The binder covers a mixed surface of strands, loops and helix on human Ras and Rab interactor 2 (RIN2), where nonpolar side chains lie among polar and charged ones. It is a nanobody of 124 residues, with three variable loops, CDR1 to CDR3, on a supporting framework. Nothing here is measured: structures and outcomes are all computed predictions.

Target sequence: FQNYLRVAFQEVNSGCTGKTLLVRPYITTEDVCQICAEKFKVGDPEEYSLFLFVDETWQQLAEDTYPQKIKAELHSRPQPHIFHFVYKRIKN

Starting nanobody: QLQLQESGPGLVKPSETLSLTCTVSGGSISSRSYYWGWIRQPPGKGLEWIGHIYHSGSTYYNPSLENRVTISVDTSKNQFSLKLSSVTAADTAVYYCARHKGYSYGRTPTFDYRGQGTLVTVSS

Here is the predicted structure of the unmutated complex.
């Protein structure tokens, strides 16, 4: 079955928009970033990455991590946390 | 072959800052695939994950320690570091630097390489 991943796009001057991506179950963070660069029409994709925002904490995801696995793990917890995958500029 | 080597003082006085450096050889710390982290094992206890850093400088810390922990990376020296402030006897442990692959929110990440470890004793 096809799988879906909700990704927010955060830009300094334009608020936050989101898209639901149709993805393979084993999509890597690198592949998600490529899709996001196209879908959100960024001109400088090397300046962006996928981040996980959970419990008011940001973590940049390494390129060969698996967002669908992270989502499944967070959903499996007894008290699920509110979390977001966010495509945004890398600090500095 | 990838190797990780801890260095730093083995004895630290209470209330001071524990400072360790990990030197990476046989591979690049600037890898897009890995996190670089610190774990510790107090005497007679299990491993405790301290935190990690990505080559971009992005950090993620164990919530129980985050107010006292700083992890930094120096890609030009192929090194990353740990500072743990305001130490007490409870911080006595063998400290390891490690390479992490994969993600596990709120739990010790899976690591594939670890240094030999260095004992740090907090003692008056």
């Amino acid at each position: 079955f096809q799988n879906y991943l909700r990704v927010a796009f955060q830009e300094v001057n334009s608020g936050c928009t989101g898209k639901t991506l149709l993805v393979r179950p084993y999509i890597t963070t690198e592949d998600v970033c490529q899709i996001c660069a196209e879908k959100f029409k960024v001109g400088d994709p090397e300046e962006y990455s996928l981040f996980l925002f959970v419990d008011e904490t940001w973590q940049q995801l390494a390129e060969d991590t698996y967002p669908q696995k992270i989502k499944a793990e967070l959903h499996s917890r007894p008290q699920p946390h509110i979390f977001h995958f966010v495509y945004k500029r890398i600090k500095n | 072959q990838l190797q990780l080597q801890e260095s730093g003082p083995g004895l630290v006085k209470p209330s001071e800052t524990l400072s360790l450096t990990c030197t990476v050889s046989g591979g690049s710390i600037s890898s897009r695939s890995y996190y670089w982290g610190w774990i510790r094992q107090p005497p007679g206890k299990g491993l405790e994950w301290i935190g990690h850093i990505y080559h971009s400088g992005s950090t993620y810390y164990n919530p129980s320690l985050e107010n006292r922990v700083t992890i930094s990376v120096d890609t030009s020296k192929n090194q990353f570091s740990l500072k743990l402030s305001s130490v007490t006897a409870a911080d006595t442990a063998v400290y390891y630097c490690a390479r992490h692959k994969g993600y596990s929110y709120g739990r010790t990440p899976t690591f594939d390489y670890r240094g030999q470890g260095t004992l740090v004793t907090v003692s008056s």

Numbering runs sequentially along each chain shown and follows no antibody scheme. Target residues are marked "target", and all others belong to the binder. Each variant is made from, and compared with, the current lead, initially the starting nanobody.

Problem: Which direction does predicted affinity move with p.His55Lys, p.Lys101Thr and p.Pro109Tyr?

Solution: Sharply downward, so the lead stays. The variant cannot be placed reliably on the target. In the lead, CDR3's Lys101 forms a salt bridge with target Asp64, which neutral threonine cannot reproduce. That loss is a plausible cause, though the mutations at His55 and Pro109, neither a steady contact, may contribute.

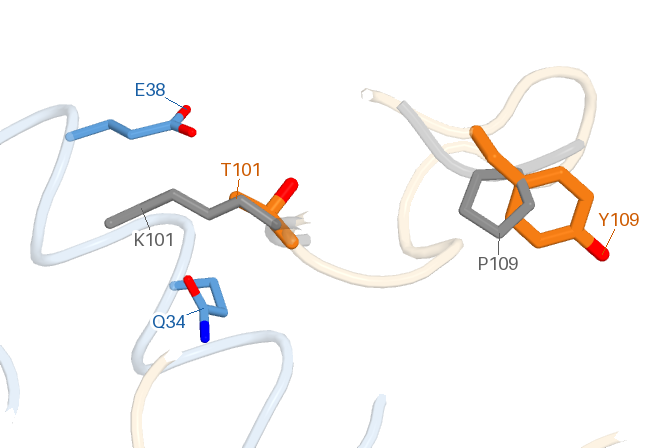
Overlaid on the new pose, p.Lys101Thr and p.Pro109Tyr appear with old side chains gray, new ones orange, and target Gln34 and Glu38 blue. Only one of the repeated predictions is pictured each time, with dashes for its possible hydrogen bonds; a bond that most other predictions lack is treated as absent in the text.

Problem: Is this binder improved by p.Tyr35Met?

Solution: It appears not; predicted binding worsens greatly, and the mutation is dropped. Tyr35 in CDR1 rests against target Ala62 and hydrogen-bonds to the backbone of target Gln60 and Ala62. Methionine gives no trustworthy binding arrangement, suggesting that tyrosine's rigid ring and hydroxyl anchor this loop.

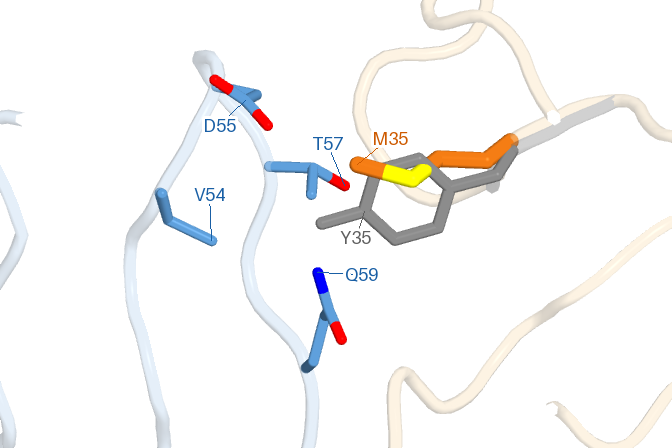
An overlay shows p.Tyr35Met with target Val54, Asp55, Thr57 and Gln59.

Problem: Could you check whether p.Tyr105Trp with p.Arg107Lys gives the target a stronger partner than the current lead?

Solution: No, a weaker one is predicted, and neither mutation is kept. In the lead's CDR3, Tyr105 lies against target Val54 and Leu74 and makes a backbone hydrogen bond to target Arg77, which Arg107 grazes. The variant's placement is uncertain, so its contacts cannot tell us which mutation is responsible.

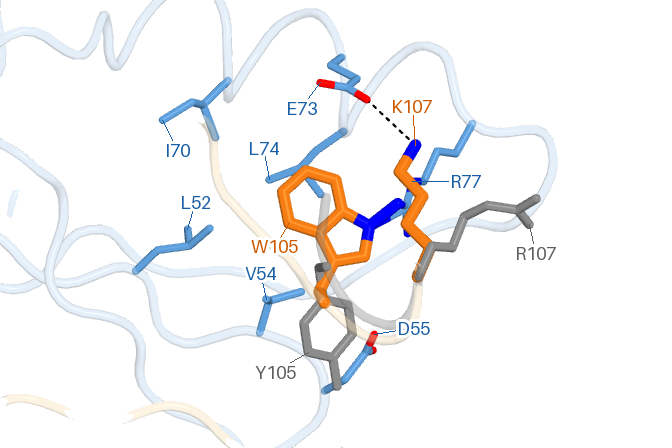
An overlay shows p.Tyr105Trp and p.Arg107Lys with target Val54, Glu73, Leu74 and Arg77.

Problem: So if I introduce p.Glu66Gln and p.Gly106Asp, does binding go down?

Solution: No, predicted binding goes up, and this becomes the lead. Gly106 only brushes target Arg77, whereas negatively charged Asp106 forms a salt bridge with it. Tyr105 gains contact with target His81 but loses its backbone bond to target Arg77. The charge pair may help, although framework position 66 also sheds a charge, without steady contact before or after.

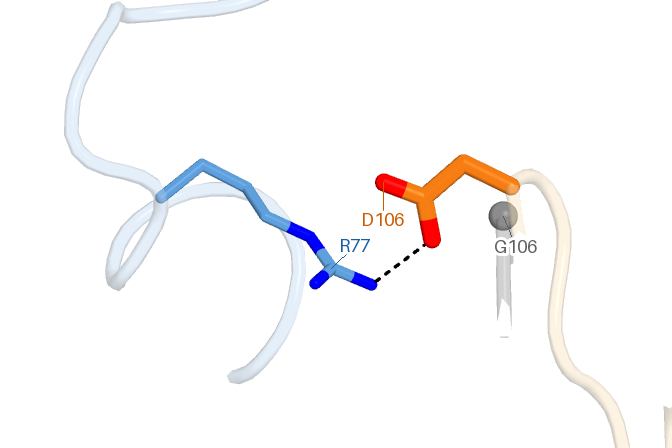
The mutation p.Gly106Asp is shown with target Arg77.

Problem: True or false: the p.Ser33Thr, p.Ser56Thr and p.Asp106Gly variant binds less tightly than the current lead.

Solution: False; predicted binding is roughly equal, and the lead stands. Threonine adds a methyl group while preserving serine's hydrogen bonds, so Thr33 now also presses on target Asp64, and Thr56 on target Gln60 and Ile90. These and other gains may offset losing Asp106's salt bridge and Tyr105's contact with target Leu74.

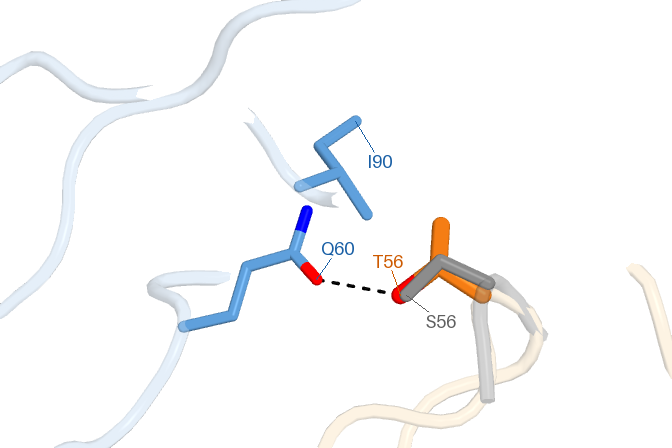
The mutation p.Ser56Thr is shown with target Gln60 and Ile90.

Problem: Which way does predicted affinity move with p.His55Tyr, p.Ser104Ile and p.Asp106Gly?

Solution: Upward, and all three are carried forward. Ser104 has no steady contact in the lead, while Ile104 makes a backbone hydrogen bond to target Gln59. Asp106's salt bridge disappears, but Tyr105 recovers its backbone bond to target Arg77, and Arg107 pairs with target Glu73. CDR3 may therefore be better seated. Position 55 still makes no lasting contact.

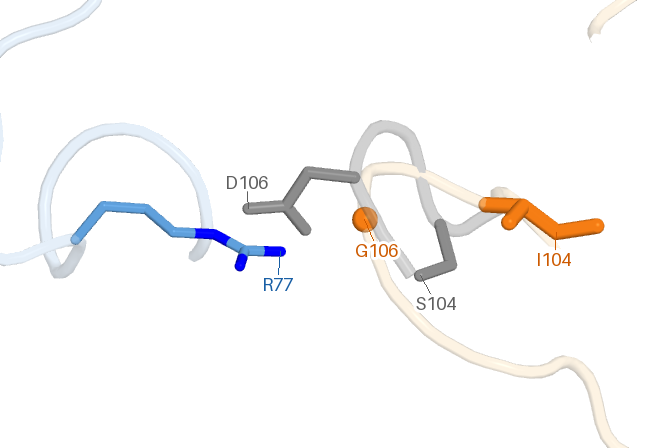
The mutations p.Ser104Ile and p.Asp106Gly appear with target Arg77.

Problem: Is the binder improved by p.Tyr35Val, p.Tyr54Phe, p.Tyr103Thr and p.Ile104Tyr?

Solution: It appears not; modelled binding is far worse, and the lead is retained. No dependable complex emerges. Valine cannot supply Tyr35's side-chain hydrogen bonds, and threonine is probably too small to replace Tyr103 against target Leu52, Gln59 and Ile70. Tyr54, lying on target Gln60 and Ala62, and Ile104 are also interface residues, so blame cannot be assigned singly.

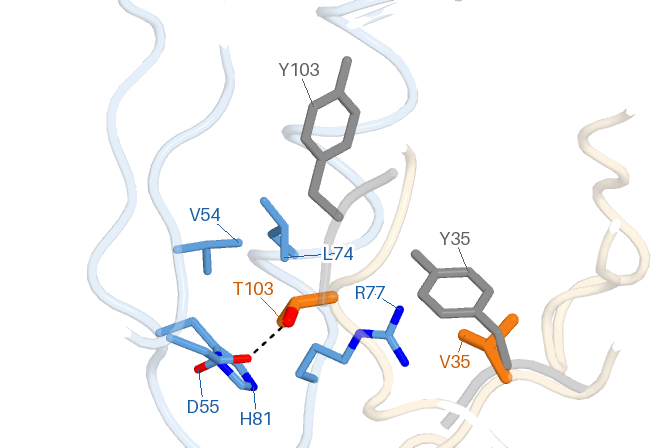
An overlay shows p.Tyr103Thr and p.Tyr35Val with target Val54, Leu74, Arg77 and His81.

Problem: Could you check whether p.Tyr55His, p.Tyr60Phe and p.Thr110Glu give the target a stronger partner?

Solution: No, the prediction is a weaker one, and the variant is set aside. Phe60 in CDR2 keeps tyrosine's contact with target Gln59 and adds target Thr57, while positions 55 and 110 remain without steady partners. Tyr103 trades packing on target Gln59 for a hydrogen bond to target Glu73. Arg107 loses its salt bridge and sits near the similarly charged target Arg77. This rearrangement may be costly, but no single contact clearly explains the decline.

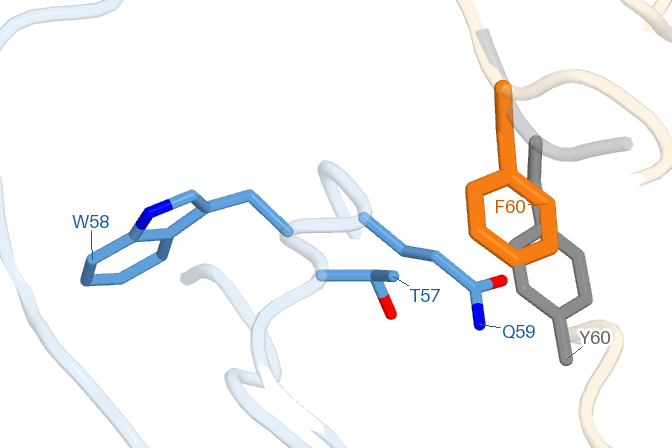
The mutation p.Tyr60Phe appears with target Thr57, Trp58 and Gln59.

Problem: If I introduce p.Tyr60Leu, p.Gly102Asn and p.Tyr105Phe, does binding go down?

Solution: No, it is predicted to hold steady, and the lead is unchanged. Leu60 still meets target Gln59, and position 102 remains peripheral. Lacking the hydroxyl, Phe105 loses tyrosine's hydrogen bonds to target Asp55 and His81. It also packs less widely, and Tyr103 loses its packing. New contacts from Ile104 to target Lys69 and Glu73, and from Arg107 to target Glu73, may compensate.

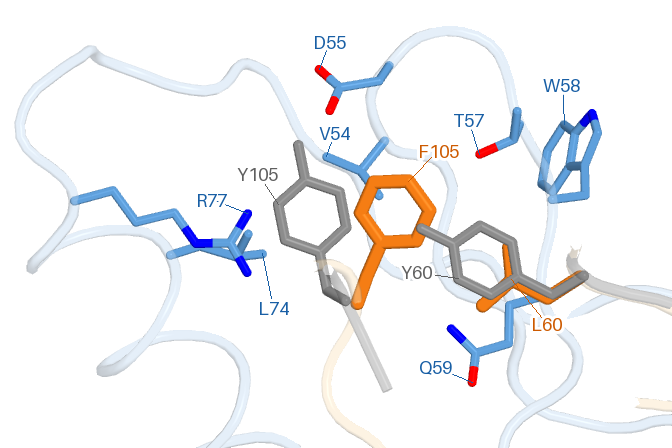
The mutations p.Tyr105Phe and p.Tyr60Leu appear with target Val54, Asp55, Gln59 and Arg77.

Problem: True or false: the p.Ser58Asn, p.Gln66Lys, p.Asn67Asp and p.Thr110Glu variant binds less tightly than the current lead.

Solution: False; it is predicted to bind more tightly and takes the lead. In CDR2, the longer Asn58 keeps serine's hydrogen bond to the backbone of target Gln60 and also leans on that residue. Lys66 just reaches target Thr57, positions 67 and 110 make no steady contact, and Tyr103 loses its packing on target Gln59. The closer fit at 58 may help, but it is not tested alone.

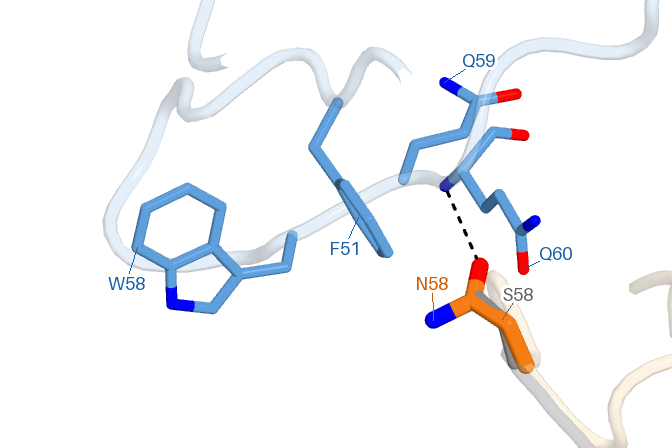
The mutation p.Ser58Asn appears with target Phe51, Trp58, Gln59 and Gln60.

Problem: Where does predicted affinity move with p.Tyr55His, p.Tyr103Trp and p.Ile104Val?

Solution: Essentially nowhere, so the lead stays. Trp103 retains tyrosine's contacts with target Leu52 and Ile70 and extends to target Glu73 and Leu74 on the helix. Val104 makes a backbone bond to target Gln59, which Ile104 now only skims, and position 55 remains unengaged. The site apparently accepts a larger ring without clearly rewarding it.

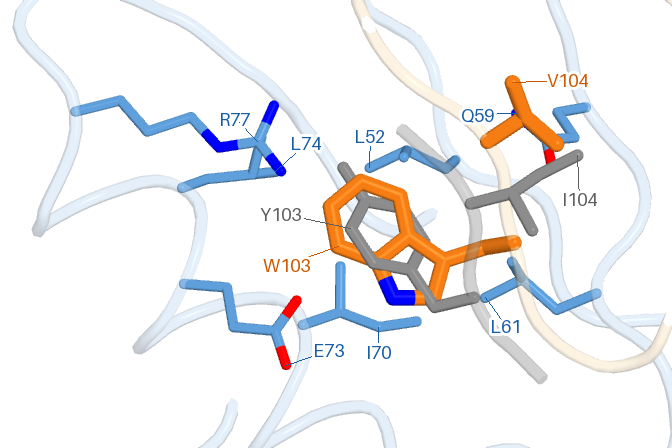
The mutations p.Tyr103Trp and p.Ile104Val appear with target Leu52, Gln59, Ile70 and Leu74.

Problem: Is the binder improved by p.Tyr55His, p.Tyr103Phe and p.Ile104Val?

Solution: It appears not; computed binding is about the same, and nothing is adopted. Phe103 reaches the same target residues as tryptophan does, suggesting that this largely nonpolar patch needs a ring more than a hydroxyl. Val104, like isoleucine, only grazes target Gln59, and His55 finds no steady partner.

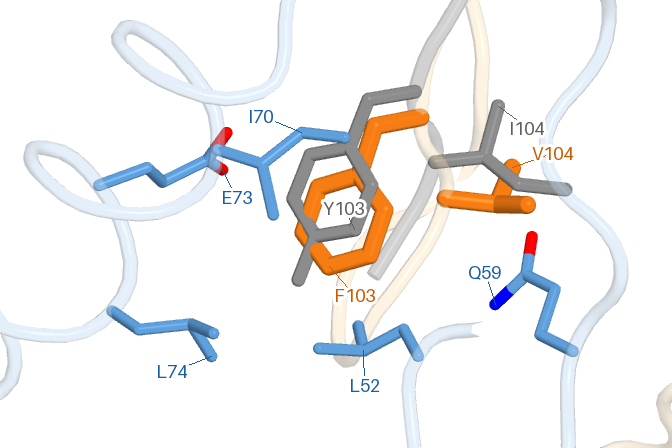
The mutations p.Tyr103Phe and p.Ile104Val appear with target Leu52, Gln59, Ile70, Glu73 and Leu74.

Problem: Would you check whether p.Tyr55His, p.Ser56Thr and p.Ile104Val give the target a stronger partner?

Solution: No, an equivalent one is predicted, leaving the lead in place. Thr56 keeps serine's hydrogen bond to target Gln60 and nestles against target Gln60 and Ile90. Val104 makes the backbone bond to target Gln59, and Tyr103 bonds to target Glu73. The contacts do not explain why these additions bring no net gain.

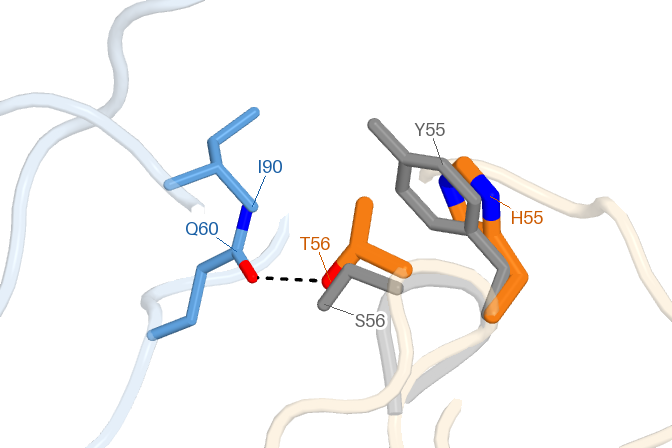
The mutations p.Ser56Thr and p.Tyr55His appear with target Gln60 and Ile90.

Problem: So if I introduce p.Tyr55His and p.Lys66Arg, does binding drop?

Solution: No, modelled binding holds steady, and the lead continues. Arg66 preserves lysine's charge and its glancing contact with target Thr57. Asn58 shifts its hydrogen bond on target Gln60 away from the backbone, Tyr60 loses its packing on target Gln59, and Arg107 loses its bridge to target Glu73. Those contacts therefore seem dispensable in this setting, where Tyr103 bonds to target Glu73.

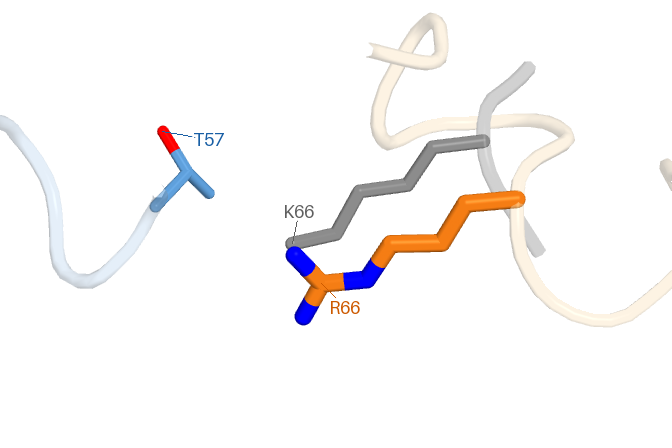
The mutation p.Lys66Arg is shown with target Thr57.

Problem: True or false: the p.Ser33Met, p.Tyr35Trp and p.Tyr55Leu variant binds less tightly than the current lead.

Solution: True, predicted binding is far weaker, and the variant is discarded. Its position on the target is unresolved. In the lead, Ser33 lightly touches target Ala62 and Asp64, and Tyr55 has no steady contact. Bulkier tryptophan probably cannot reproduce Tyr35's hydrogen bonds to the target backbone, although Met33 might also crowd the site.

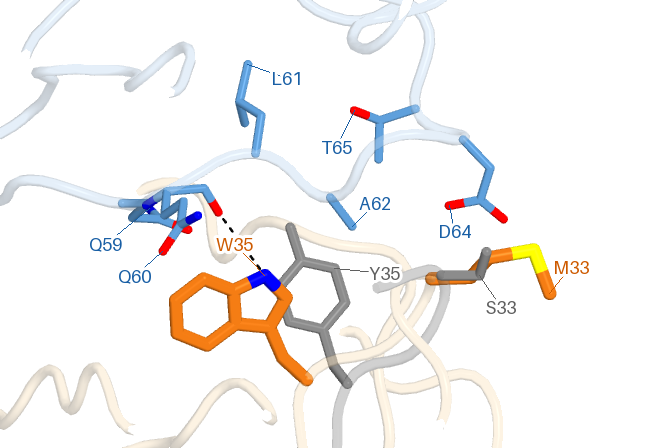
An overlay shows p.Tyr35Trp and p.Ser33Met with target Gln60, Ala62 and Asp64.

Problem: Which direction does predicted affinity take with p.Ser33Thr, p.Ser56Thr, p.Tyr103Phe, p.Ile104Val and p.Thr108Ile?

Solution: Upward, making this the lead. Thr33 turns a light touch on target Asp64 into packing, and Thr56 adds packing against target Gln60 and Ile90. Phe103 keeps target Leu52 and Ile70 while gaining target Gln59 and Leu74, and Val104 makes the backbone bond to target Gln59. Small improvements in fit may add up, though Ile108, without a steady contact, could act indirectly.

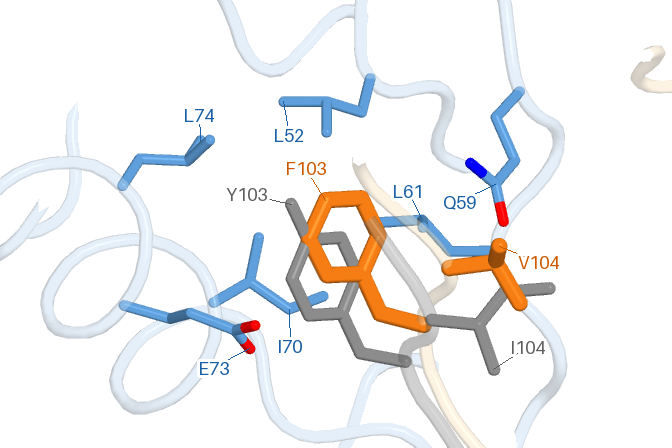
The mutations p.Tyr103Phe and p.Ile104Val appear with target Leu52, Gln59, Leu61, Ile70 and Leu74.

Problem: Is the binder improved by p.Tyr105Trp alone?

Solution: It appears not; predicted binding hardly changes, and tyrosine stays. Trp105 still covers target Val54, Leu74, Arg77 and His81 and keeps the backbone bond, but loses the hydrogen bonds to target Asp55 and His81. This tolerance suggests that the earlier decline with tryptophan involves p.Arg107Lys or the different surrounding sequence.

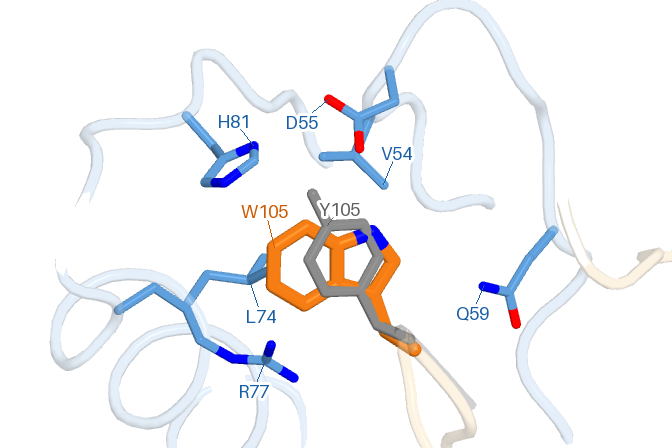
The mutation p.Tyr105Trp appears with target Val54, Asp55, Leu74, Arg77 and His81.

The best design overall is the lead formed by adding p.Ser33Thr, p.Ser56Thr, p.Tyr103Phe, p.Ile104Val and p.Thr108Ile. It inherits Tyr55, Asn58, Lys66, Asp67 and Glu110 from earlier leads. It is predicted to bind far better than the starting nanobody, with moderate confidence in the modelled interface.

Final sequence: QLQLQESGPGLVKPSETLSLTCTVSGGSISSRTYYWGWIRQPPGKGLEWIGHIYYTGNTYYNPSLKDRVTISVDTSKNQFSLKLSSVTAADTAVYYCARHKGFVYGRIPEFDYRGQGTLVTVSS

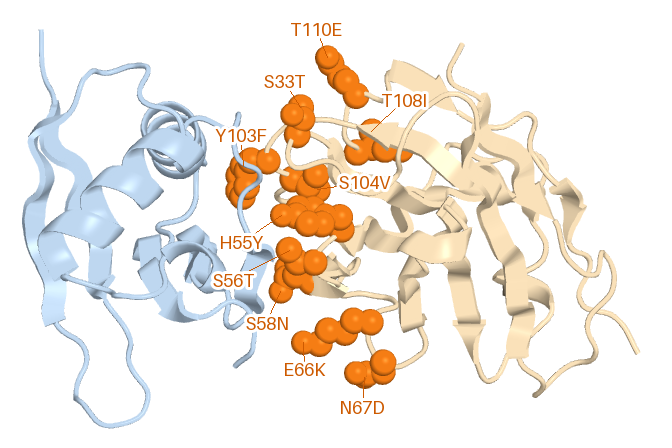
The whole final complex shows the target in pale blue and the binder in pale orange, with side chains that differ from the start as orange spheres.

Along the target stretch from Gln60 to Asp64, the predictions favor Tyr35 for bonding to the backbone, with Tyr54 packing alongside. The positive charges of Arg32 and Lys101 complement target Glu63 and Asp64, though neither is tested alone. Threonines at 33 and 56 and asparagine at 58 offer compact polar side chains with some extra packing, and are favored only as parts of combinations.

For the nonpolar patch of target Leu52, Val54, Ile70 and Leu74, the predictions favor aromatic rings at 103 and 105, where phenylalanine, tyrosine and tryptophan are each tolerated in some variant. Valine or isoleucine suits position 104 between them, and Arg107 can pair with target Glu73.

The clearest thing to avoid is replacing Tyr35, since every variant that does so has far weaker predicted binding. Removing the charge at 101 or the ring at 103 also looks risky, although each is seen only alongside other mutations.